# Nanobody mutations against an AsnC/Lrp ligand binding domain

The target is a transcription regulator AsnC/Lrp ligand binding domain-containing protein from Chloroflexota.

Target sequence: MKAHVLVKTQKMETANVVEVMRRVKGVVVADLTFGSYDAIAIVEAEDLNAPGRAIIREIRTLSGILDTITCLAVGATTPAGSR

Starting nanobody, numbered sequentially along the chain: EVQLLESGGGLVQAGDSLRLSCAASGRTSLTYSMGWFRQAPGKEREFVAAINWRDGSTYYADSVKGRFTISRDNAKNTVYLQMNSLKPEDTAIYYCAATFLKGEDYIPRSDRYFYWGQGTQVTVSS

Predicted starting complex, target first:
């Protein structure tokens, strides 16, 4: 199960925050972004209730992070080509 | 990325003093606390001491209070552990570590430190 965490960082710290987010257990991707937010982390957990919320809370407590918004990935229709 | 390099370990007698150093390099601007953990043979890694990188607040395990002093030199990005009145039970590999998580509750928790040195051996003989 995946969540997308959009991150606002302190000015000039985005690259450092991205590097540190990659070290948080459960974060499978972290990248810089352009737009309203400065970075994104993709969190994988077996369950996005208890263990997923713990990972997202750790992201929020990292130095250099000003704000986060969490978007939960929801199931899509069956992929084309399924038999 | 942060690299940590410990030095100052060695063999001493009970009652002696040692000073450990941990030089931090790389992208240290987000470091919240740095500290020391130790692991004796057959035991789990245990918290020794930590210092907040910004305000200099210090934290100690009860077993070392009054004997060990942690300090920092911000110009050198270095943390020191002054170990006085050493006992044989202080024998361990001492590891320097850094965490980026804000909060005093994380300070004694080794699983919340993201960067670790390779360790320096301290041996205290009777």
């Amino acid at each position: 199960m995946k969540a997308h965490v959009l991150v606002k960082t302190q000015k000039m710290e985005t690259a450092n925050v991205v590097e540190v987010m990659r070290r948080v257990k459960g974060v499978v991707v972290a990248d810089l972004t352009f737009g309203s937010y400065d970075a994104i982390a993709i969190v994988e957990a077996e369950d996005l209730n208890a263990p997923g919320r713990a990972i997202i809370r750790e992201i929020r407590t990292l130095s250099g992070i000003l704000d986060t918004i969490t978007c939960l990935a929801v199931g899509a229709t069956t992929p084309a080509g399924s038999r | 990325e942060v690299q940590l390099l410990e030095s100052g370990g060695g063999l001493v007698q009970a009652g002696d003093s040692l000073r450990l150093s941990c030089a931090a390099s790389g992208r240290t601007s987000l470091t919240y606390s740095m500290g020391w953990f130790r692991q004796a043979p057959g035991k789990e890694r245990e918290f020794v001491a930590a210092i907040n990188w910004r305000d200099g607040s210090t934290y100690y395990a009860d077993s070392v209070k009054g004997r060990f002093t942690i300090s920092r030199d911000n110009a050198k990005n270095t943390v020191y552990l002054q170990m006085n009145s050493l006992k044989p039970e202080d024998t361990a590999i001492y590891y320097c570590a850094a965490t980026f998580l804000k909060g005093e509750d994380y300070i004694p928790r080794s699983d919340r430190y993201f960067y670790w040195g390779q360790g320096t051996q301290v041996t205290v003989s009777s």

All structures and binding effects described here are computed predictions, not laboratory measurements.

## K102H

Will K102H let the binder engage the target more strongly?

Prediction: No, less strongly. This CDR3 mutation trades a long, charged side chain for a mostly neutral ring. Neither version settles into a reliable pose, so contacts cannot explain the decline. K102 stays.

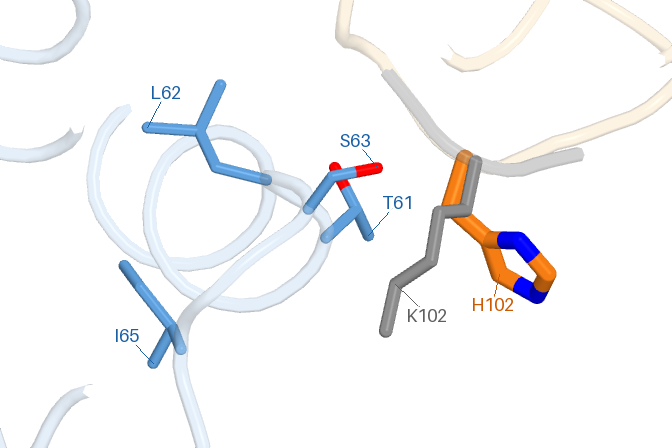
K102H near target T61, L62, S63 and I65, with the old side chain gray, the new one orange and target residues blue. Each close-up shows one of several predicted models, with close polar atoms joined by dashes; the text goes by what most predictions agree on, which may be fewer bonds.

## R27S/L101Q

Does the R27S/L101Q variant still hold onto the target as well as before?

Prediction: Yes, about as well. Removing a charge from CDR1 and adding a polar group to CDR3 leaves the pose uncertain, so the tie says little about either position. Neither mutation is kept.

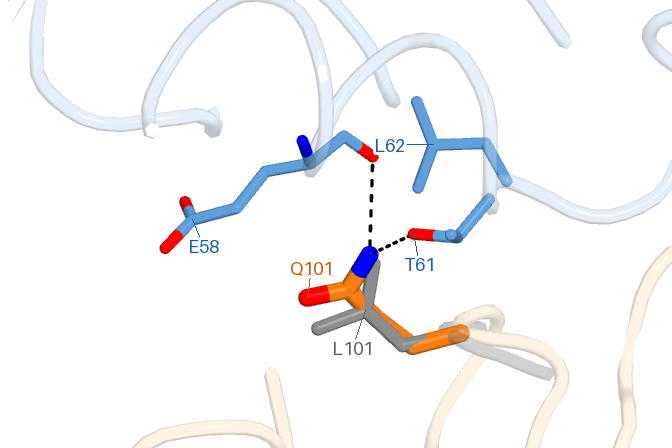
L101Q beside target E58, T61 and L62.

## F100P

Would you keep the F100P variant or drop it?

Prediction: Keep it; binding improves, making this the best design so far. With F100 there is no dependable pose. Now the binder's P100, in CDR3, rests against target V20 and L62, and its backbone hydrogen-bonds to target S63, including a backbone-to-backbone bond. Proline's compact, rigid ring may shape the loop for this pairing while covering nonpolar surface.

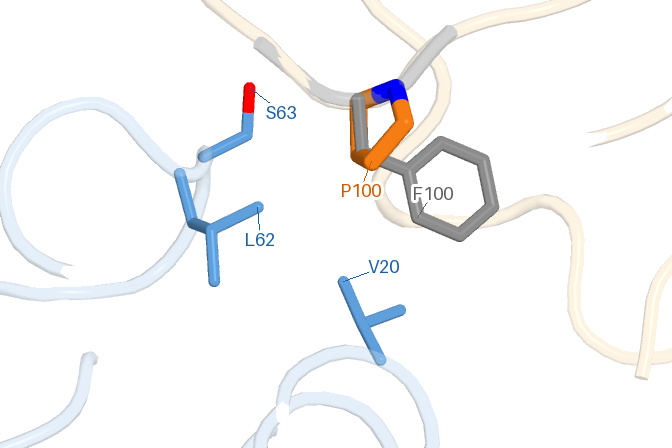
F100P with target V20, L62 and S63.

## R27M/L30G

Is the interaction with the target likely to be reinforced by R27M/L30G?

Prediction: No, likely badly undermined. In the best design so far, CDR1's R27 hydrogen-bonds to target N16 and the A15 backbone, while L30 lies against target E13, N16, V17 and S63. Methionine cannot donate those bonds, and glycine has no side chain to pack. The pose becomes unreliable, and either mutation could be responsible.

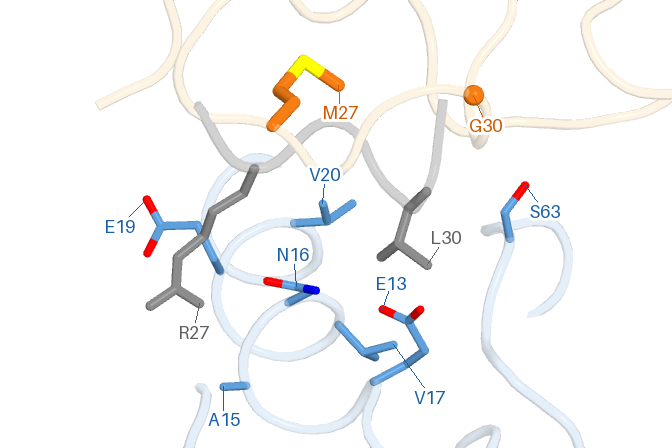
R27M/L30G laid onto the earlier pose, with target E13, A15, N16, V17, E19, V20 and S63.

## F114M

Relative to the best design so far, is the F114M variant a tighter or a looser binder?

Prediction: Much looser. The binder's F114, in CDR3, covers target V20, R23, V24 and L62, and its backbone hydrogen-bonds to R23. With methionine, no convincing pose remains. Being hydrophobic seems insufficient here; the patch probably suits a flat, rigid ring.

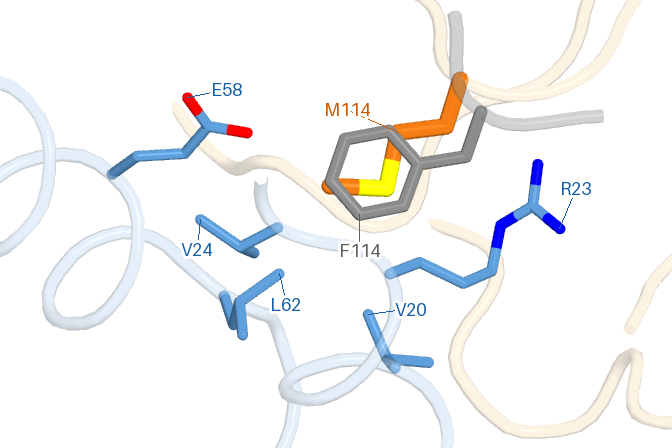
F114M with target V20, R23, V24, E58 and L62.

## L101H/K102N

What does L101H/K102N do to the binder's affinity for the target?

Prediction: Lowers it. The binder's L101 nestles against target E58, T61 and L62, while K102 touches target S63 and pairs its backbone with that of T61. The variant has no well-defined pose. Losing leucine's nonpolar surface or lysine's long chain could weaken the packing, but their effects are not separated.

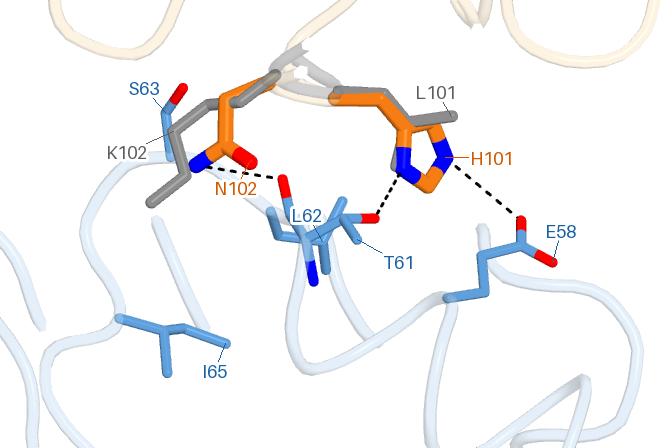
L101H/K102N with target E58, T61, L62, S63 and I65.

## S29Q

Will S29Q let the binder engage the target more strongly?

Prediction: No, far less strongly. CDR1's S29 hydrogen-bonds to E13 and N16 on a target helix. Glutamine can also form hydrogen bonds, yet the pose becomes uncertain. Its polar end probably reaches too far for a spot that fits serine.

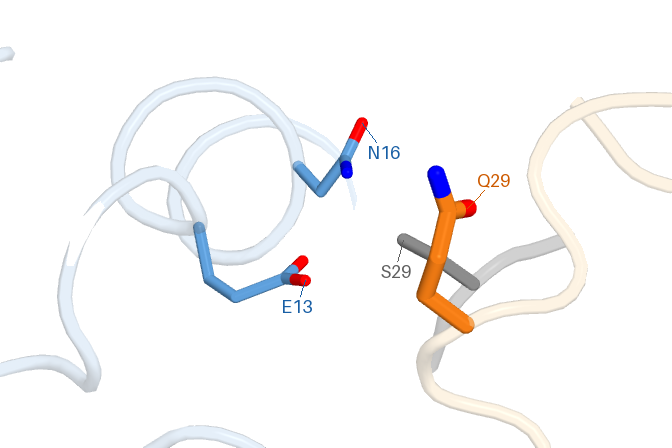
S29Q with target E13 and N16.

## P100K

Does the P100K variant still hold onto the target as well as before?

Prediction: No, it holds on much less well. The binder's P100 contacts target V20, L62 and S63, whereas lysine gives no trustworthy pose. Like the original phenylalanine, it is larger and leaves the backbone freer, suggesting that proline's size or rigidity matters.

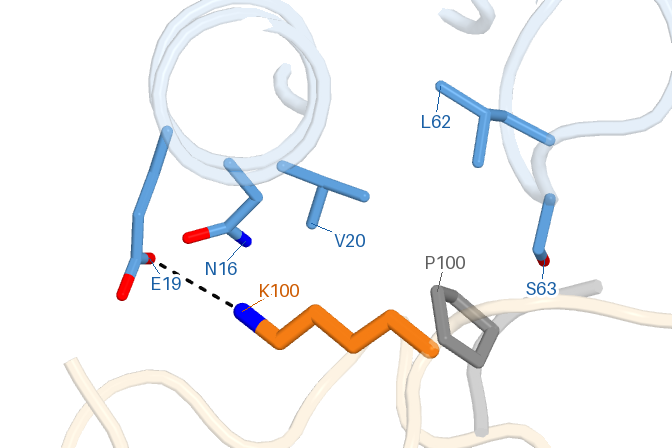
P100K with target N16, E19, V20, L62 and S63.

## Y32H/P100F

Would you keep the Y32H/P100F variant or drop it?

Prediction: Drop it; binding suffers greatly. CDR1's Y32 only grazes target S63, while P100 hydrogen-bonds to it and packs against target V20 and L62. The pose turns unreliable, as in the starting design. That makes the return of F100 the likelier cause, though Y32H may contribute.

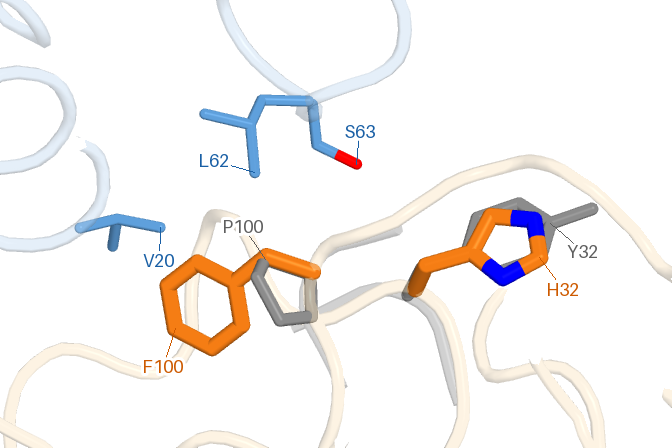
Y32H/P100F with target V20, L62 and S63.

## Y106R

Is the interaction with the target likely to be reinforced by Y106R?

Prediction: No, likely undermined. CDR3's Y106 brushes target T61, while arginine finds no lasting partner. The binder's F114 also loses contact with target V24, hinting that a mutation at the edge can disturb packing elsewhere.

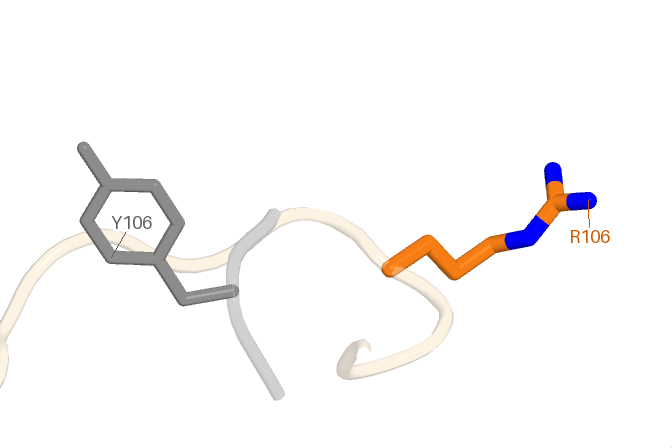
Y106R with the old binder laid onto the new pose and no target residue close enough to draw.

## F114S

Is the F114S variant a tighter or a looser binder than the best design so far?

Prediction: Much looser. Serine removes the ring that covers target V20, R23, V24 and L62, and the model no longer places the binder reliably. A small polar group presumably leaves this largely nonpolar patch bare.

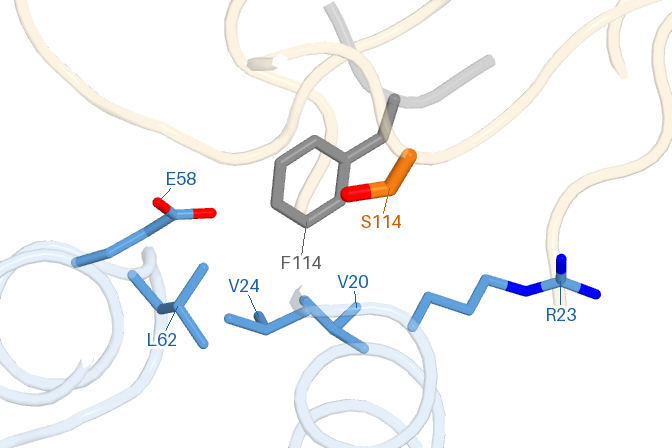
F114S with target V20, R23, V24, E58 and L62.

## S33D

What does S33D do to the binder's affinity for the target?

Prediction: Lowers it. Neither serine nor aspartate at this CDR1 position keeps in contact with the target, so the contacts offer no explanation. The new charge might unsettle the binder's own loops.

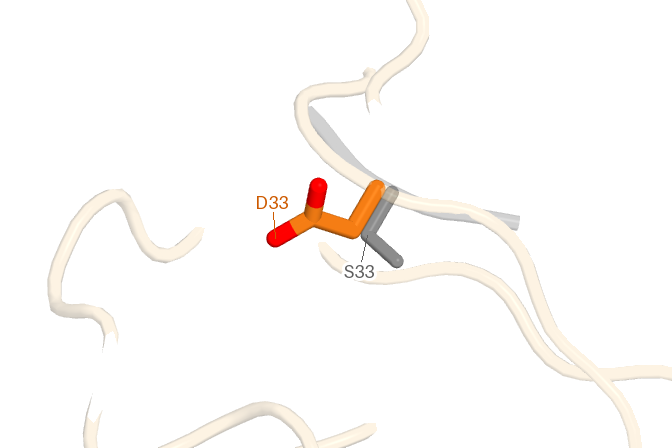
S33D, with no target residue close enough to draw.

## F114W

Will F114W let the binder engage the target more strongly?

Prediction: No, less strongly. Tryptophan still covers target V20, V24 and L62 and reaches E58, but loses the packing and backbone hydrogen bond with target R23. The binder's R112 also loses its salt bridge to E58. Binder R27, L30 and K102 gain contacts with target E19, V20 and L62, respectively, but these apparently do not compensate. The double ring may be too bulky.

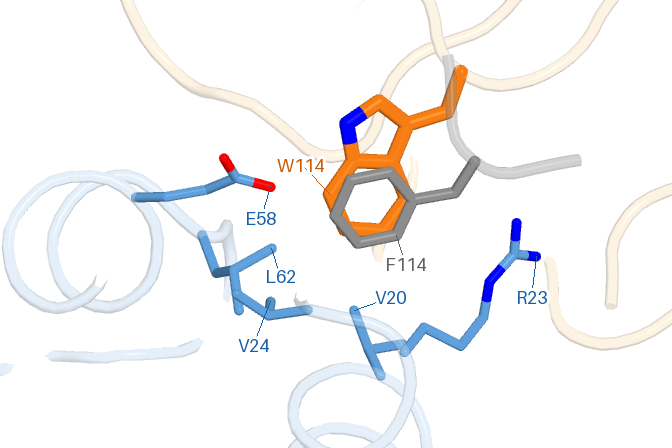
F114W with target V20, R23, V24, E58 and L62.

## R112K

Does the R112K variant still hold onto the target as well as before?

Prediction: Yes, and even better, so R112K joins F100P in the best design so far. Both residues at this CDR3 position form a salt bridge with target E58. With lysine, the binder's L30 also reaches target V20, and Y106 sits more firmly on target T61. The slimmer side chain may let the loops settle closer while preserving the charge pair.

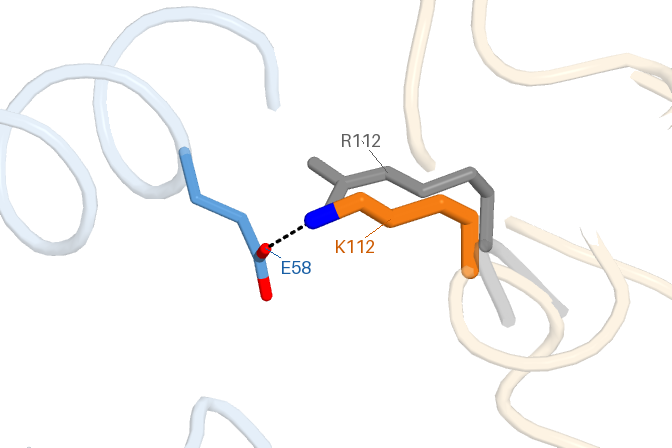
R112K with target E58.

## F114Y

Would you keep the F114Y variant or drop it?

Prediction: Either way; binding barely shifts. Tyrosine preserves the contacts with target V20, R23, V24 and L62 and adds a hydrogen bond to target E58. Meanwhile the binder's L30 loses contact with V20, which may offset the gain. F114 stays in the best design so far.

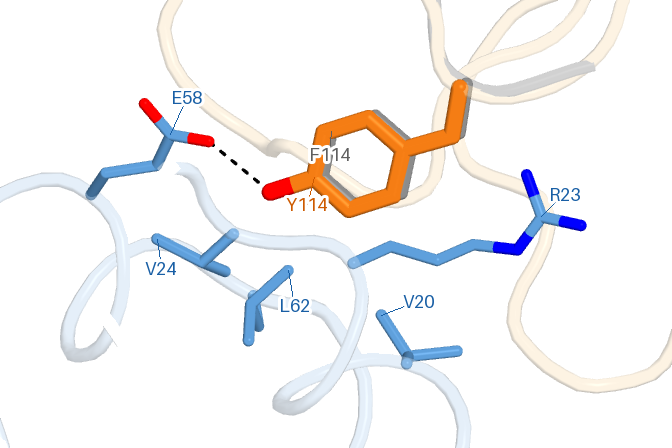
F114Y with target V20, R23, V24, E58 and L62.

## L30Y/L101A

Is the interaction with the target likely to be reinforced by L30Y/L101A?

Prediction: No, likely severely undermined. The binder's L30 fits among target E13, N16, V17, V20 and S63, with a backbone hydrogen bond to S63, and L101 leans on target E58 and L62. The variant lacks a credible pose. Tyrosine may crowd the first site, alanine may underfill the second, or both.

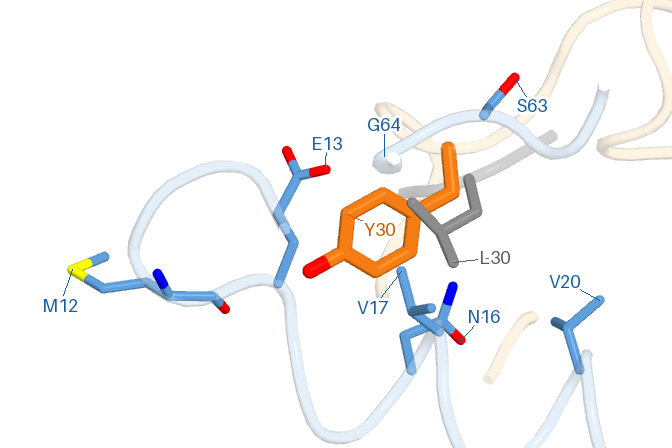
L30Y with target M12, E13, N16, V17, V20, S63 and G64.

## S33I

Relative to the best design so far, is the S33I variant a tighter or a looser binder?

Prediction: Tighter, and S33I is carried forward. Isoleucine, like serine, makes no persistent target contact, and the binder's P100 even loses one hydrogen bond to target S63. Contacts therefore do not explain the gain. Since aspartate fares worse here, a nonpolar side chain may help support the binder's loops.

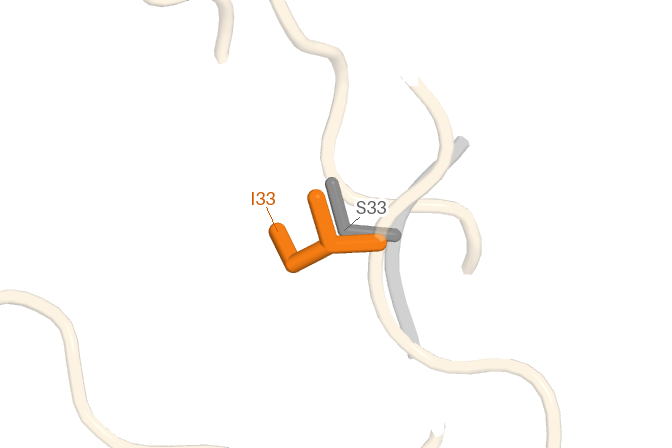
S33I, with no target residue near enough to show.

## Y32W/F114Y

What does Y32W/F114Y do to the binder's affinity for the target?

Prediction: Raises it, and both mutations enter the best design so far. The binder's W32, like Y32, only skims target S63. Y114 retains phenylalanine's contacts and adds packing and a hydrogen bond with target E58. F114Y alone made little difference before S33I, so the gain could come from W32 or from the mutations acting together.

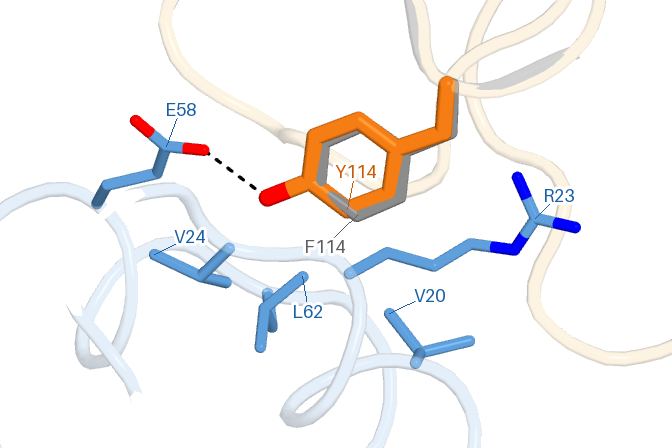
F114Y with target V20, R23, V24, E58 and L62.

## L30P

Will L30P let the binder engage the target more strongly?

Prediction: No, far less strongly. Proline gives up leucine's packing against target E13, N16, V17, V20 and S63, and its backbone hydrogen bond to S63. Binder R27 loses its salt bridge to target E19, and S29 its bonds to E13 and N16. Binder T31 gains a hydrogen bond to S63 and W32 reaches V20, apparently too little to compensate. Proline probably reshapes CDR1, so L30 stays.

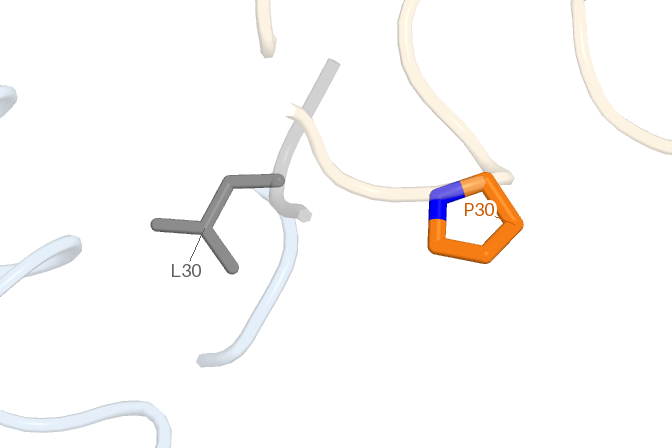
L30P with the old binder laid onto the new pose and no target residue close enough to draw.

## What does this target want from a binder?

The best design overall carries Y32W/S33I/F100P/R112K/F114Y. It is predicted to bind far better than the starting design, with moderate confidence in the modelled interface.

Final sequence: EVQLLESGGGLVQAGDSLRLSCAASGRTSLTWIMGWFRQAPGKEREFVAAINWRDGSTYYADSVKGRFTISRDNAKNTVYLQMNSLKPEDTAIYYCAATPLKGEDYIPRSDKYYYWGQGTQVTVSS

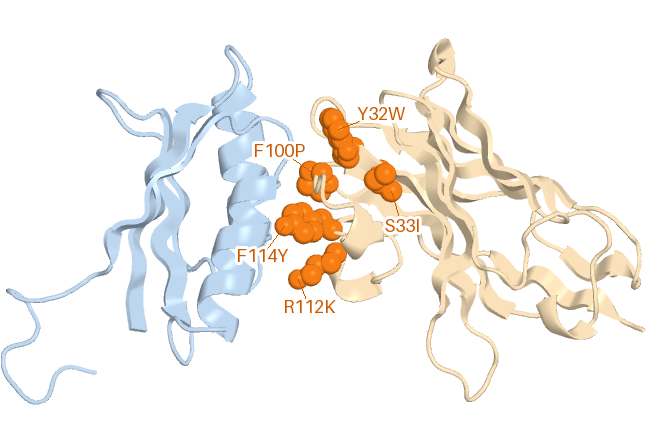
The final complex, with the target pale blue, the binder pale orange and side chains that differ from the start as orange spheres.

The predictions favor close-fitting cover for the target's nonpolar patch around V20 and L62. That means proline at binder position 100, with its backbone paired to target S63, and a single aromatic ring, phenylalanine or tyrosine, at 114. Leucines at 30 and 101 complete the packing, although 101 is only ever mutated alongside another position.

Around this patch, the modelled interface pairs polar groups. Binder S29 bonds to target E13 and N16, K102's backbone to target T61, and Y106 to target R57. Salt bridges join binder K112, R27, D105 and E1 to target E58, E19, R57 and R23, respectively. The predictions prefer lysine to arginine at 112, and isoleucine at 33 despite its lack of steady contact.

They disfavor glutamine at binder position 29, proline at 30, aspartate at 33, phenylalanine or lysine at 100, arginine at 106, and methionine, serine or tryptophan at 114.